# An antibody interface around a target's lone tryptophan

The target's only tryptophan sat on a short strand at the heart of the binding site, with cysteine- and glycine-rich loops and helical surfaces nearby. The target was an unannotated protein from a freshwater metagenome, possibly a single domain of it, and the binder was an antibody Fv. All structures and binding effects described here were predicted by computer, and none was measured in a laboratory.

Target sequence: MGTPRKCPDCGTKLVPIVFGMPGPELFDQARQGNVILGGCCIMPINPTRGCTQCGWEYMPPPTDEFEEQYLRELLSRDE

Starting design: VH: QVQLVESGAEVKKPGSSVKVSCKASGGSVRDLVISWVRQAPGQGPEWMGGIIPIYDLTKYAPKFQGRVTITADDFAGTVYMELSSLRSEDTAMYYCAKSEKDIFGYYLDVWGKGTTVTVSS VL: QSVLTQPPSVSAAPGQKVTISCSGSSSRLRYQFVSWYQQLPGTAPKLLIYDNNQRPSGIPDRFSGSKSGTSATLGITGLQTGDEADYYCGTSGRSFNFIIVFGGGTKLTVL

Folding the sequences together gives this model.
Amino acid sequence: MGTPRKCPDCGTKLVPIVFGMPGPELFDQARQGNVILGGCCIMPINPTRGCTQCGWEYMPPPTDEFEEQYLRELLSRDE
Amino acid sequence: QVQLVESGAEVKKPGSSVKVSCKASGGSVRDLVISWVRQAPGQGPEWMGGIIPIYDLTKYAPKFQGRVTITADDFAGTVYMELSSLRSEDTAMYYCAKSEKDIFGYYLDVWGKGTTVTVSS
Amino acid sequence: QSVLTQPPSVSAAPGQKVTISCSGSSSRLRYQFVSWYQQLPGTAPKLLIYDNNQRPSGIPDRFSGSKSGTSATLGITGLQTGDEADYYCGTSGRSFNFIIVFGGGTKLTVL
Repeated sequence: MGTPRKCPDCGTKLVPIVFGMPGPELFDQARQGNVILGGCCIMPINPTRGCTQCGWEYMPPPTDEFEEQYLRELLSRDE
Repeated sequence: QVQLVESGAEVKKPGSSVKVSCKASGGSVRDLVISWVRQAPGQGPEWMGGIIPIYDLTKYAPKFQGRVTITADDFAGTVYMELSSLRSEDTAMYYCAKSEKDIFGYYLDVWGKGTTVTVSS
Repeated sequence: QSVLTQPPSVSAAPGQKVTISCSGSSSRLRYQFVSWYQQLPGTAPKLLIYDNNQRPSGIPDRFSGSKSGTSATLGITGLQTGDEADYYCGTSGRSFNFIIVFGGGTKLTVL
């Protein structure tokens, strides 16, 4: 099962989330709705695609124990 | 503490446009998200769009894409929302609101008192 | 179709406790934090809870929030007649994904 192409909440095509300090060309892409800017704060797990209609974001599954531990800690904050 | 005040109530005819201003005081909003939210009578709030003024970065809800334009005047501390091709269902209370930036998401912590736009034939 | 679902109404007597739920897809609420807004009659909405369970300054501790990964809950204890209002949940993306989605709202009646 690969990365989803459409938002599960509204069906809109997902766009990439691009991290880092954006230059002028990347800002123009964001204004056009072709990408979502992720900013410079990179976490152990980050969303990689998002919905420009409803704000839903795809979090990829963890790939190692470090990412799994981070995810468990993040989810435990709800309690 | 930032305070937000929308411009005064307006009565418009169908097919026309309205431009509502949101003046900020008590602090800078240049690096914050300023959102526009409307609420039709008897309905819940509906996010229309927002802007980060320092980047001139706008986002619009798809329902309003093509009809709404959000702009900012950084020096005056004013954000504008223009809604074109007005219809009767655009009759609503219109709010501007400030979003705090958070690594976990955005939330609207300061709201203006709102302004009424009435669209009638 | 509302992305966030709330019961249309709840009611309880003064002094009692009430909860208001906010349901979304498990993939949304698992990773996105919930805000709650109170709207008293004739007024603008006011932020009540952010980041699932944090109260802004000036919100009494009888208002609380929680999230279980598939739903979020606003709790109100020691109900007062002045709590009679509409209550909305909200979520957004993070960073520059500043699109905000609201629930359909819950009318609280204090009997």

Numbering runs sequentially along each chain, not by an antibody scheme. Binder residues are marked heavy or light, and unmarked residues belong to the target. Each candidate was built on the running best and compared with it.

## The helical surfaces and the light-chain loops

Candidate 1, heavy F104->W + light F33->L, was predicted to leave binding about the same. Heavy F104, in CDR-H3, had only grazed L74 and R77, whereas the larger tryptophan packed against M43, Y70 and L74. In CDR-L1, leucine gave up the faint contact of light F33 with R77. The added hydrophobic contact brought the pair no net advantage, and the starting design remained the running best.

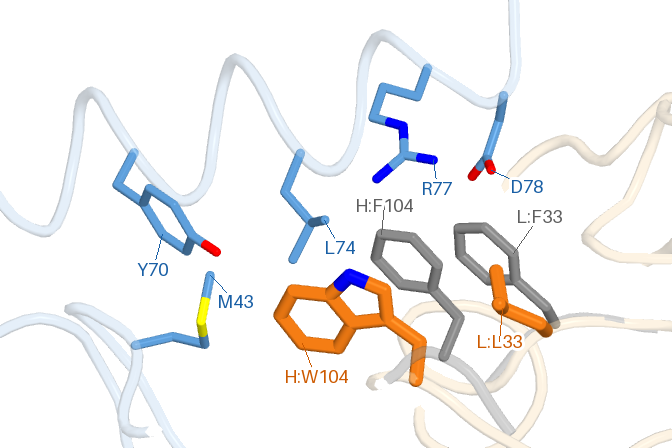
Heavy F104->W + light F33->L near M43, Y70, L74 and R77, with old side chains in gray, new ones in orange and target residues in blue. The close-ups each come from a single predicted structure, whose polar contacts are dashed; the text follows the consensus of the predictions, so the two can differ.

Candidate 2, heavy Y55->H + light S27->G + light G93->I + light S95->A, was predicted to impair binding. The histidine kept the tyrosine's contacts with F27 and R31, and the isoleucine added packing on G55 and E57. However, glycine at light 27 lost both packing and a hydrogen bond with W56, and alanine at light 95 lacked the hydroxyl that had bonded to the G38 backbone. Light N52 and light K67 also let go of D78. These polar losses may have outweighed the gains, including new contacts by light S26, but no single change could be blamed.

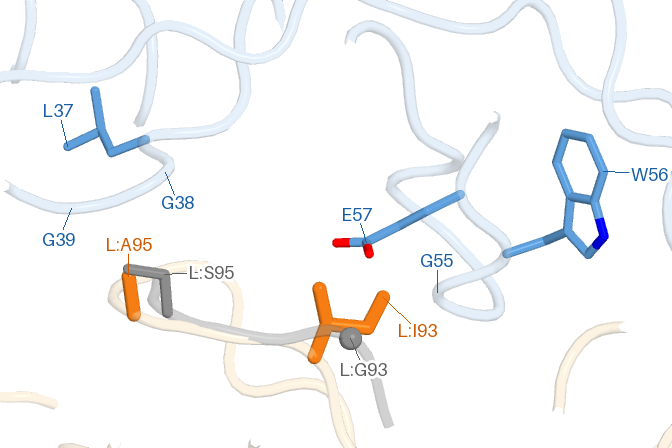
Light S95->A + light G93->I beside G38, G55 and E57.

For candidate 3, light Y31->F + light F96->S + light N97->V + light I99->G, the prediction was greatly diminished binding. Light Y31 had rested on M59 and L71. In CDR-L3, light F96 had covered L37 and G39, light N97 had hydrogen-bonded to E57, and light I99 had lain along T52, Q53 and C54. The candidate could not be placed reliably on the target, so its contacts were unknown. Stripping so much from one loop was a plausible cause.

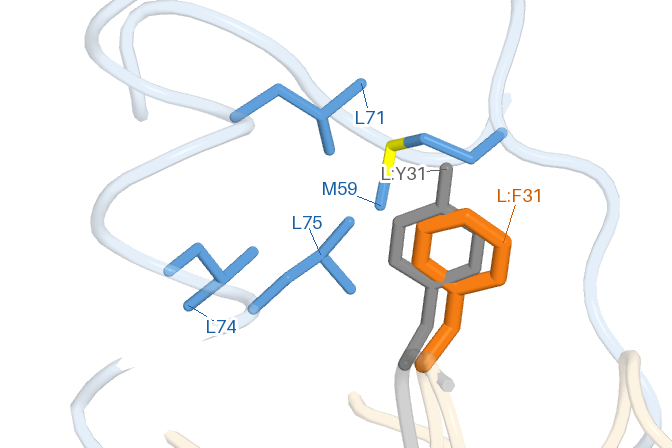
Light Y31->F among M59, L71, L74 and L75.

Candidate 4 combined light R28->F + light R30->K + light R94->L + light F96->P and was predicted to impair binding severely. Light R28, in CDR-L1, had formed a salt bridge with D9, hydrogen-bonded to the C54 backbone and packed against C54 and W56. Light R30 had touched L75, and light R94 had touched P47. No trustworthy model of the complex emerged. Phenylalanine could not have supplied the polar bonds of light R28, and proline may have distorted CDR-L3 beside L37, but the effects could not be separated.

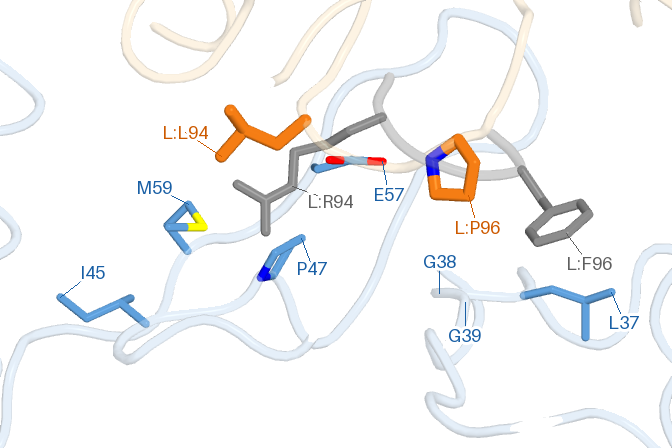
Light R94->L + light F96->P, laid onto the earlier design's pose, near L37, G39, P47 and E57.

## The D9 and W56 patch, and CDR-H2

Light S27->D + light R28->L, candidate 5, was predicted to diminish binding sharply. Both original residues had contacted W56, and the new arrangement was too uncertain to interpret. The pair removed a positive charge and added a negative one near D9, so repulsion may have replaced attraction.

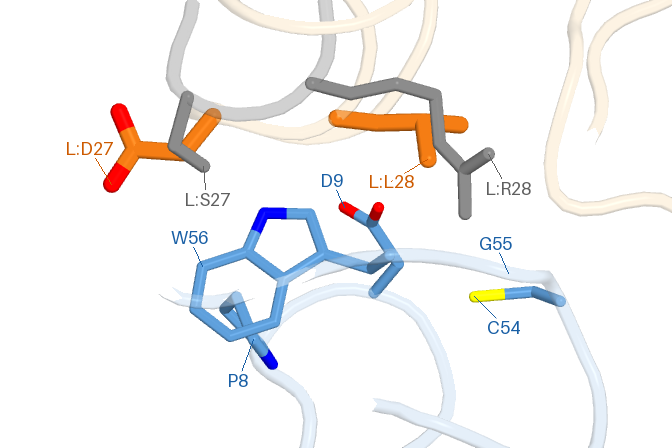
Light S27->D + light R28->L near D9, C54 and W56.

Candidate 6 carried heavy L57->F + light S27->M + light R28->D + light S95->Q, which were predicted to impair binding greatly. Heavy L57 had leaned on the helix at A30 and R31, and light S95 had fitted against G38. Again there was no dependable structure. An aspartate in place of the salt-bridge partner of D9 was a likely liability, although the larger side chains at the other positions could also have contributed.

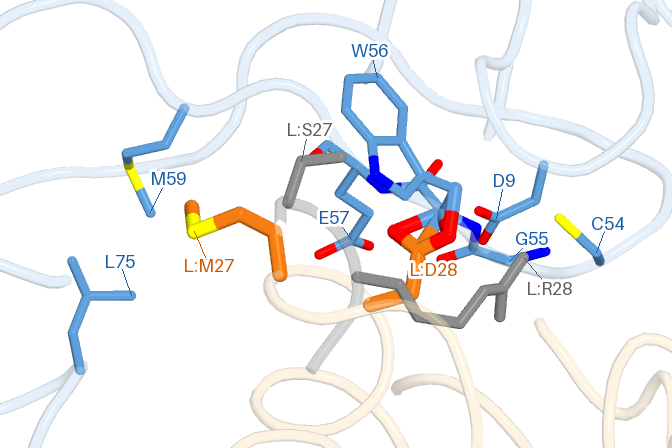
Light R28->D + light S27->M with D9, C54, G55 and W56.

Candidate 7, heavy K59->V, was predicted to improve binding. Neither lysine nor valine at this CDR-H2 position held a lasting contact with the target, so direct contacts did not explain the result. Elsewhere, heavy P62 reached T52, and light R94 gained packing on M43 and a hydrogen bond to the I45 backbone. Heavy L57 slipped off R31, and light I99 off C54. This candidate became the running best.

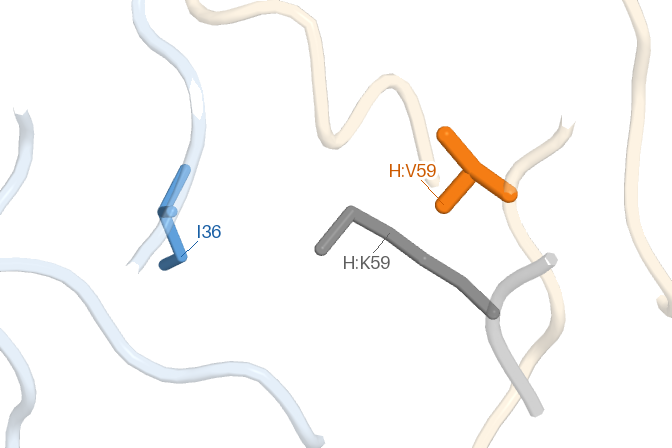
Heavy K59->V shown with I36.

In candidate 8, light R28->K was predicted to diminish binding greatly. Lysine preserved the salt bridge to D9 and the packing on W56, but lost both the packing on C54 and the hydrogen bond to its backbone. Arginine's broad, flat guanidinium group can engage a carboxylate and a backbone carbonyl together, which is harder for lysine's compact amine. Because this change stood alone, it suggested that positive charge was not enough here, in keeping with the earlier candidates that replaced this arginine.

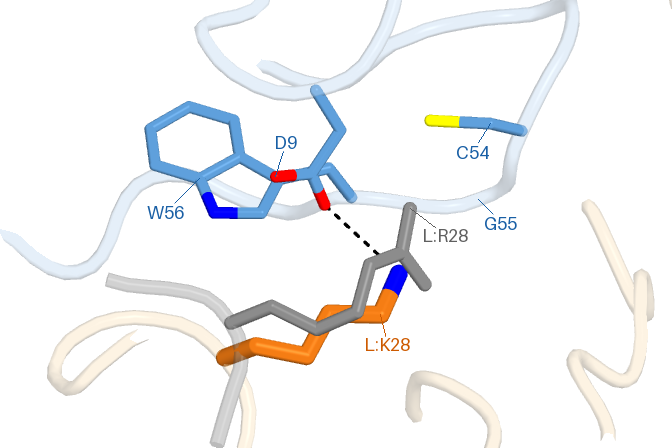
Light R28->K beside D9, C54, G55 and W56.

## CDR-L3 and its CDR-L1 neighbours

A large loss of binding was predicted for candidate 9, light S27->L + light N97->D. In the running best, light S27 hydrogen-bonded to W56, while light N97 touched I36 and bonded to the C51 backbone. The new complex could not be modelled with confidence. Leucine has no hydroxyl, and aspartate cannot donate a hydrogen bond as asparagine's amide does, so either change may have broken a polar link.

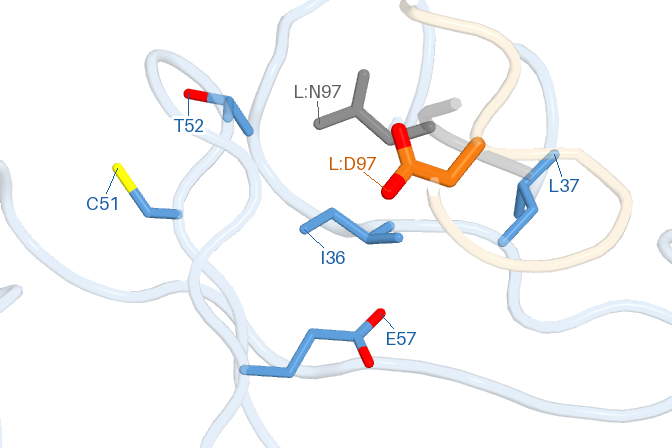
Light N97->D near I36, C51, T52 and E57.

Candidate 10, light R28->H + light R30->S + light G93->R + light S95->T, was predicted to impair binding severely. It replaced the arginines that met D9 and L75, put a long side chain where glycine had skimmed G55 and E57, and added a branch to light S95, which by then hydrogen-bonded to E57. Its position on the target was unresolved. Losing light R28 might have been enough, given candidate 8, but the other changes were not cleared.

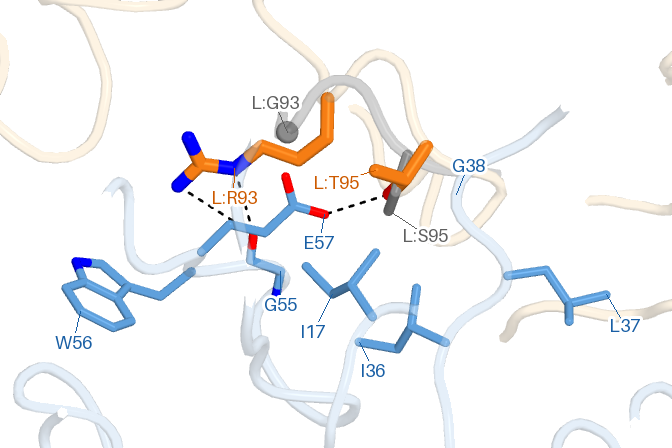
Light S95->T + light G93->R near L37, G38, G55 and E57.

Candidate 11 paired light R94->L + light F96->W and was predicted to boost binding. Leucine gave up the arginine's hydrogen bonds to I45 and N46, yet kept the packing on M43 and P47 and the backbone hydrogen bond to E57. A nonpolar side chain therefore seemed sufficient there. Tryptophan retained the phenylalanine's contacts with L37 and G39 and extended to P22 and C40. Glycine leaves the backbone exposed, which may have suited a broad, flat ring. Neither change was tested alone, and both passed into the new running best.

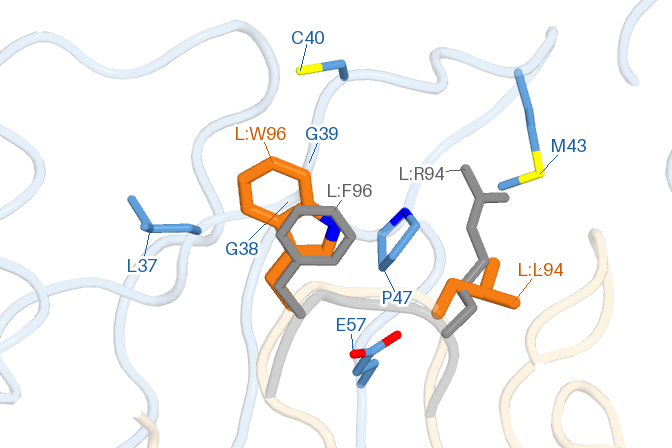
Light R94->L + light F96->W with L37, G39, C40, M43 and P47.

Light W96->D, candidate 12, was predicted to diminish binding. The aspartate still lay along L37, G38 and G39, with backbone-to-backbone hydrogen bonds to L37 and G38, but it no longer reached P22 or C40. Since the backbone pairing survived, the large ring probably contributed something of its own by covering nonpolar surface. The tryptophan stayed.

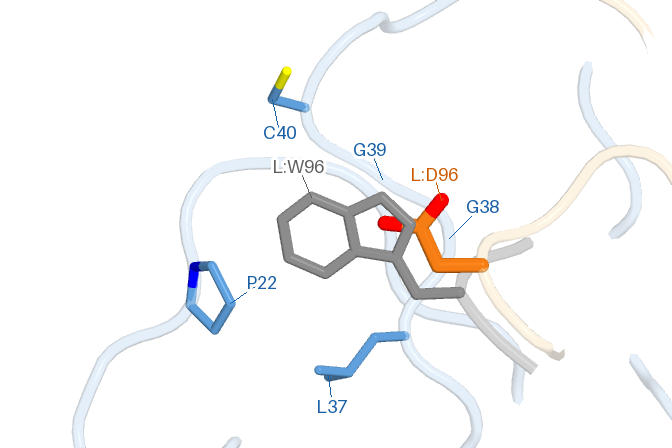
Light W96->D beside P22, L37, G38, G39 and C40.

Candidate 13, light G93->R, was predicted to impair binding greatly. Where glycine had made only glancing contact, arginine packed on G55 and E57 and hydrogen-bonded to the backbones of C54 and G55. Meanwhile, light S95 lost its backbone bond to E57, light N97 lost its bond to C51, and light V3 left C54. Bulk at light 93 probably displaced the surrounding loop, a reading compatible with candidates 2 and 10. New contacts at the changed residue were a poor guide to the whole interface.

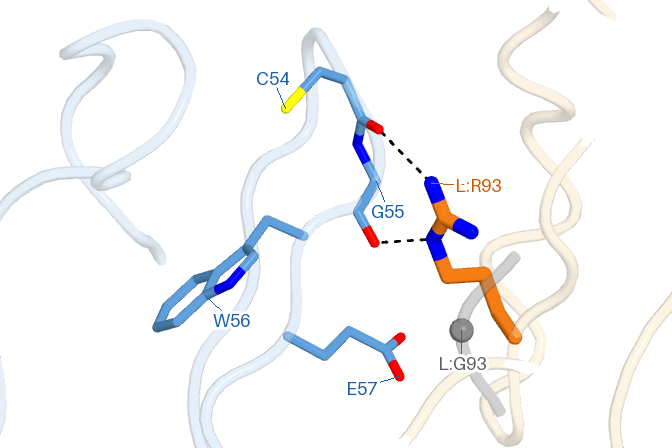
Light G93->R next to C54, G55, W56 and E57.

## The heavy-chain loops and CDR-L1

With candidate 14, heavy D56->P, predicted binding was essentially unchanged. The aspartate in CDR-H2 had only brushed R31 in the running best, and proline made no persistent contact. There seemed to be little to lose at this edge of the site, and the change was not kept.

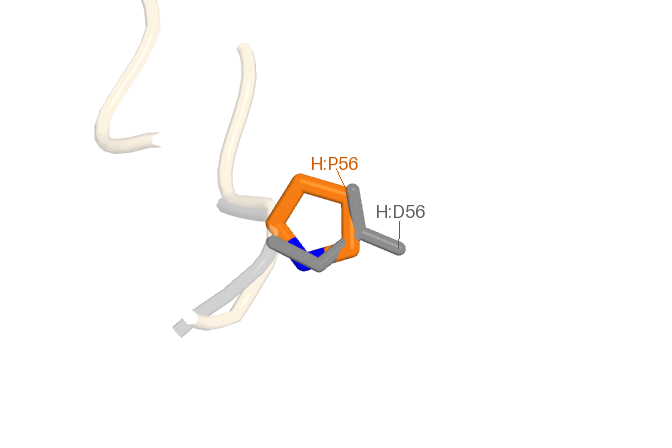
Heavy D56->P, with no target residue close enough to be drawn.

Candidate 15, heavy V59->K + heavy D102->N + heavy I103->S + light Q32->M, was predicted to improve binding. Light Q32 had hydrogen-bonded to the G55 backbone, whereas methionine packed on G55 and W56, where its flexible, nonpolar side chain may have suited the aromatic ring. None of the new heavy-chain residues touched the target steadily, although removing the charge of heavy D102 and restoring heavy K59 may have helped against an acidic target. Heavy Y55 and heavy L57 also regained contacts with R31. No change could take sole credit. All entered the running best, undoing the change from candidate 7.

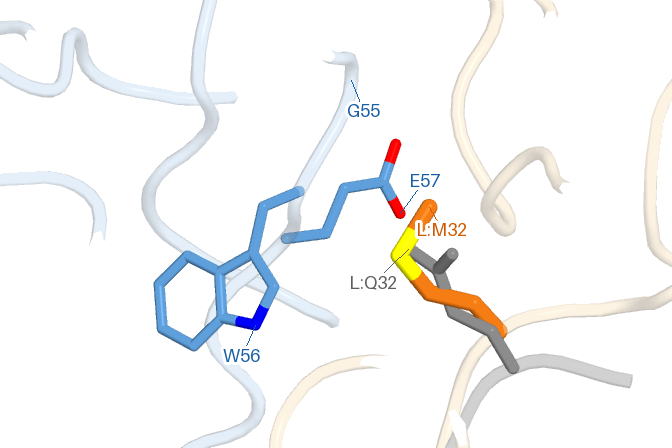
Light Q32->M beside G55, W56 and E57.

Candidate 16, light Y31->G, was predicted to diminish binding sharply. The tyrosine had packed against M59, L71 and L75, while glycine kept only a faint touch on L75. Light R30 also lost L75, and light N52 and light K67 lost contacts with D78. The ring apparently covered a hydrophobic patch and helped hold its neighbours against the helix.

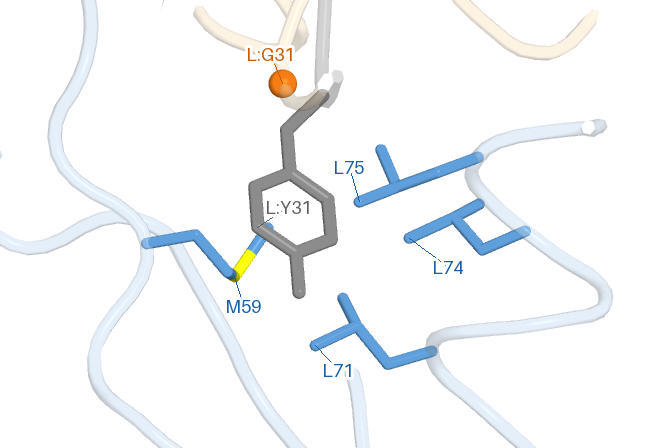
Light Y31->G with M59, L71, L74 and L75.

## The whole interface

The overall best was candidate 15, which had a confidently modelled interface and was predicted to bind far better than the start. It differed from the start by heavy D102->N + heavy I103->S + light Q32->M + light R94->L + light F96->W.

Final design: VH: QVQLVESGAEVKKPGSSVKVSCKASGGSVRDLVISWVRQAPGQGPEWMGGIIPIYDLTKYAPKFQGRVTITADDFAGTVYMELSSLRSEDTAMYYCAKSEKNSFGYYLDVWGKGTTVTVSS VL: QSVLTQPPSVSAAPGQKVTISCSGSSSRLRYMFVSWYQQLPGTAPKLLIYDNNQRPSGIPDRFSGSKSGTSATLGITGLQTGDEADYYCGTSGLSWNFIIVFGGGTKLTVL

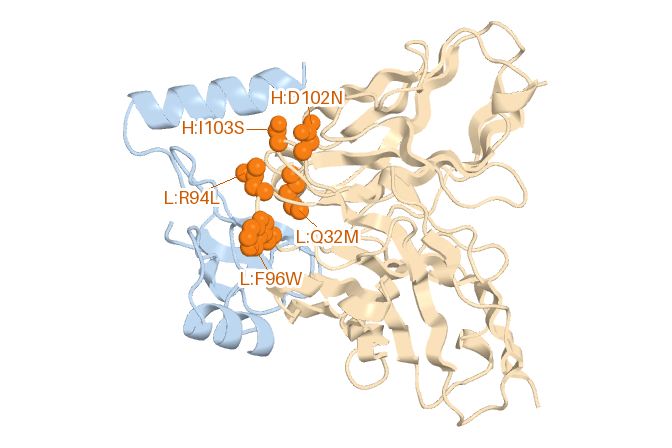
The whole final complex, with the target in pale blue, the binder in pale orange and the side chains that differ from the start as orange spheres.

The predictions favored an interface carried mainly by the light chain. The clearest evidence supported arginine at light 28 to join D9, C54 and W56, tyrosine at light 31 to cover M59, L71 and L75, glycine at light 93 beside the strand, and a large aromatic at light 96 along the loop from L37 to C40. Leucine at light 94, methionine at light 32 and the small polar residues light S27, light S95 and light N97 were supported only through combined changes. The heavy-chain edge appeared more tolerant.

The predictions disfavored replacing light R28, even with lysine, removing the rings at light 31 or light 96, and adding bulk at light 93. They favored extra nonpolar packing that left the hydrogen bonds to C51, C54 and E57 in place.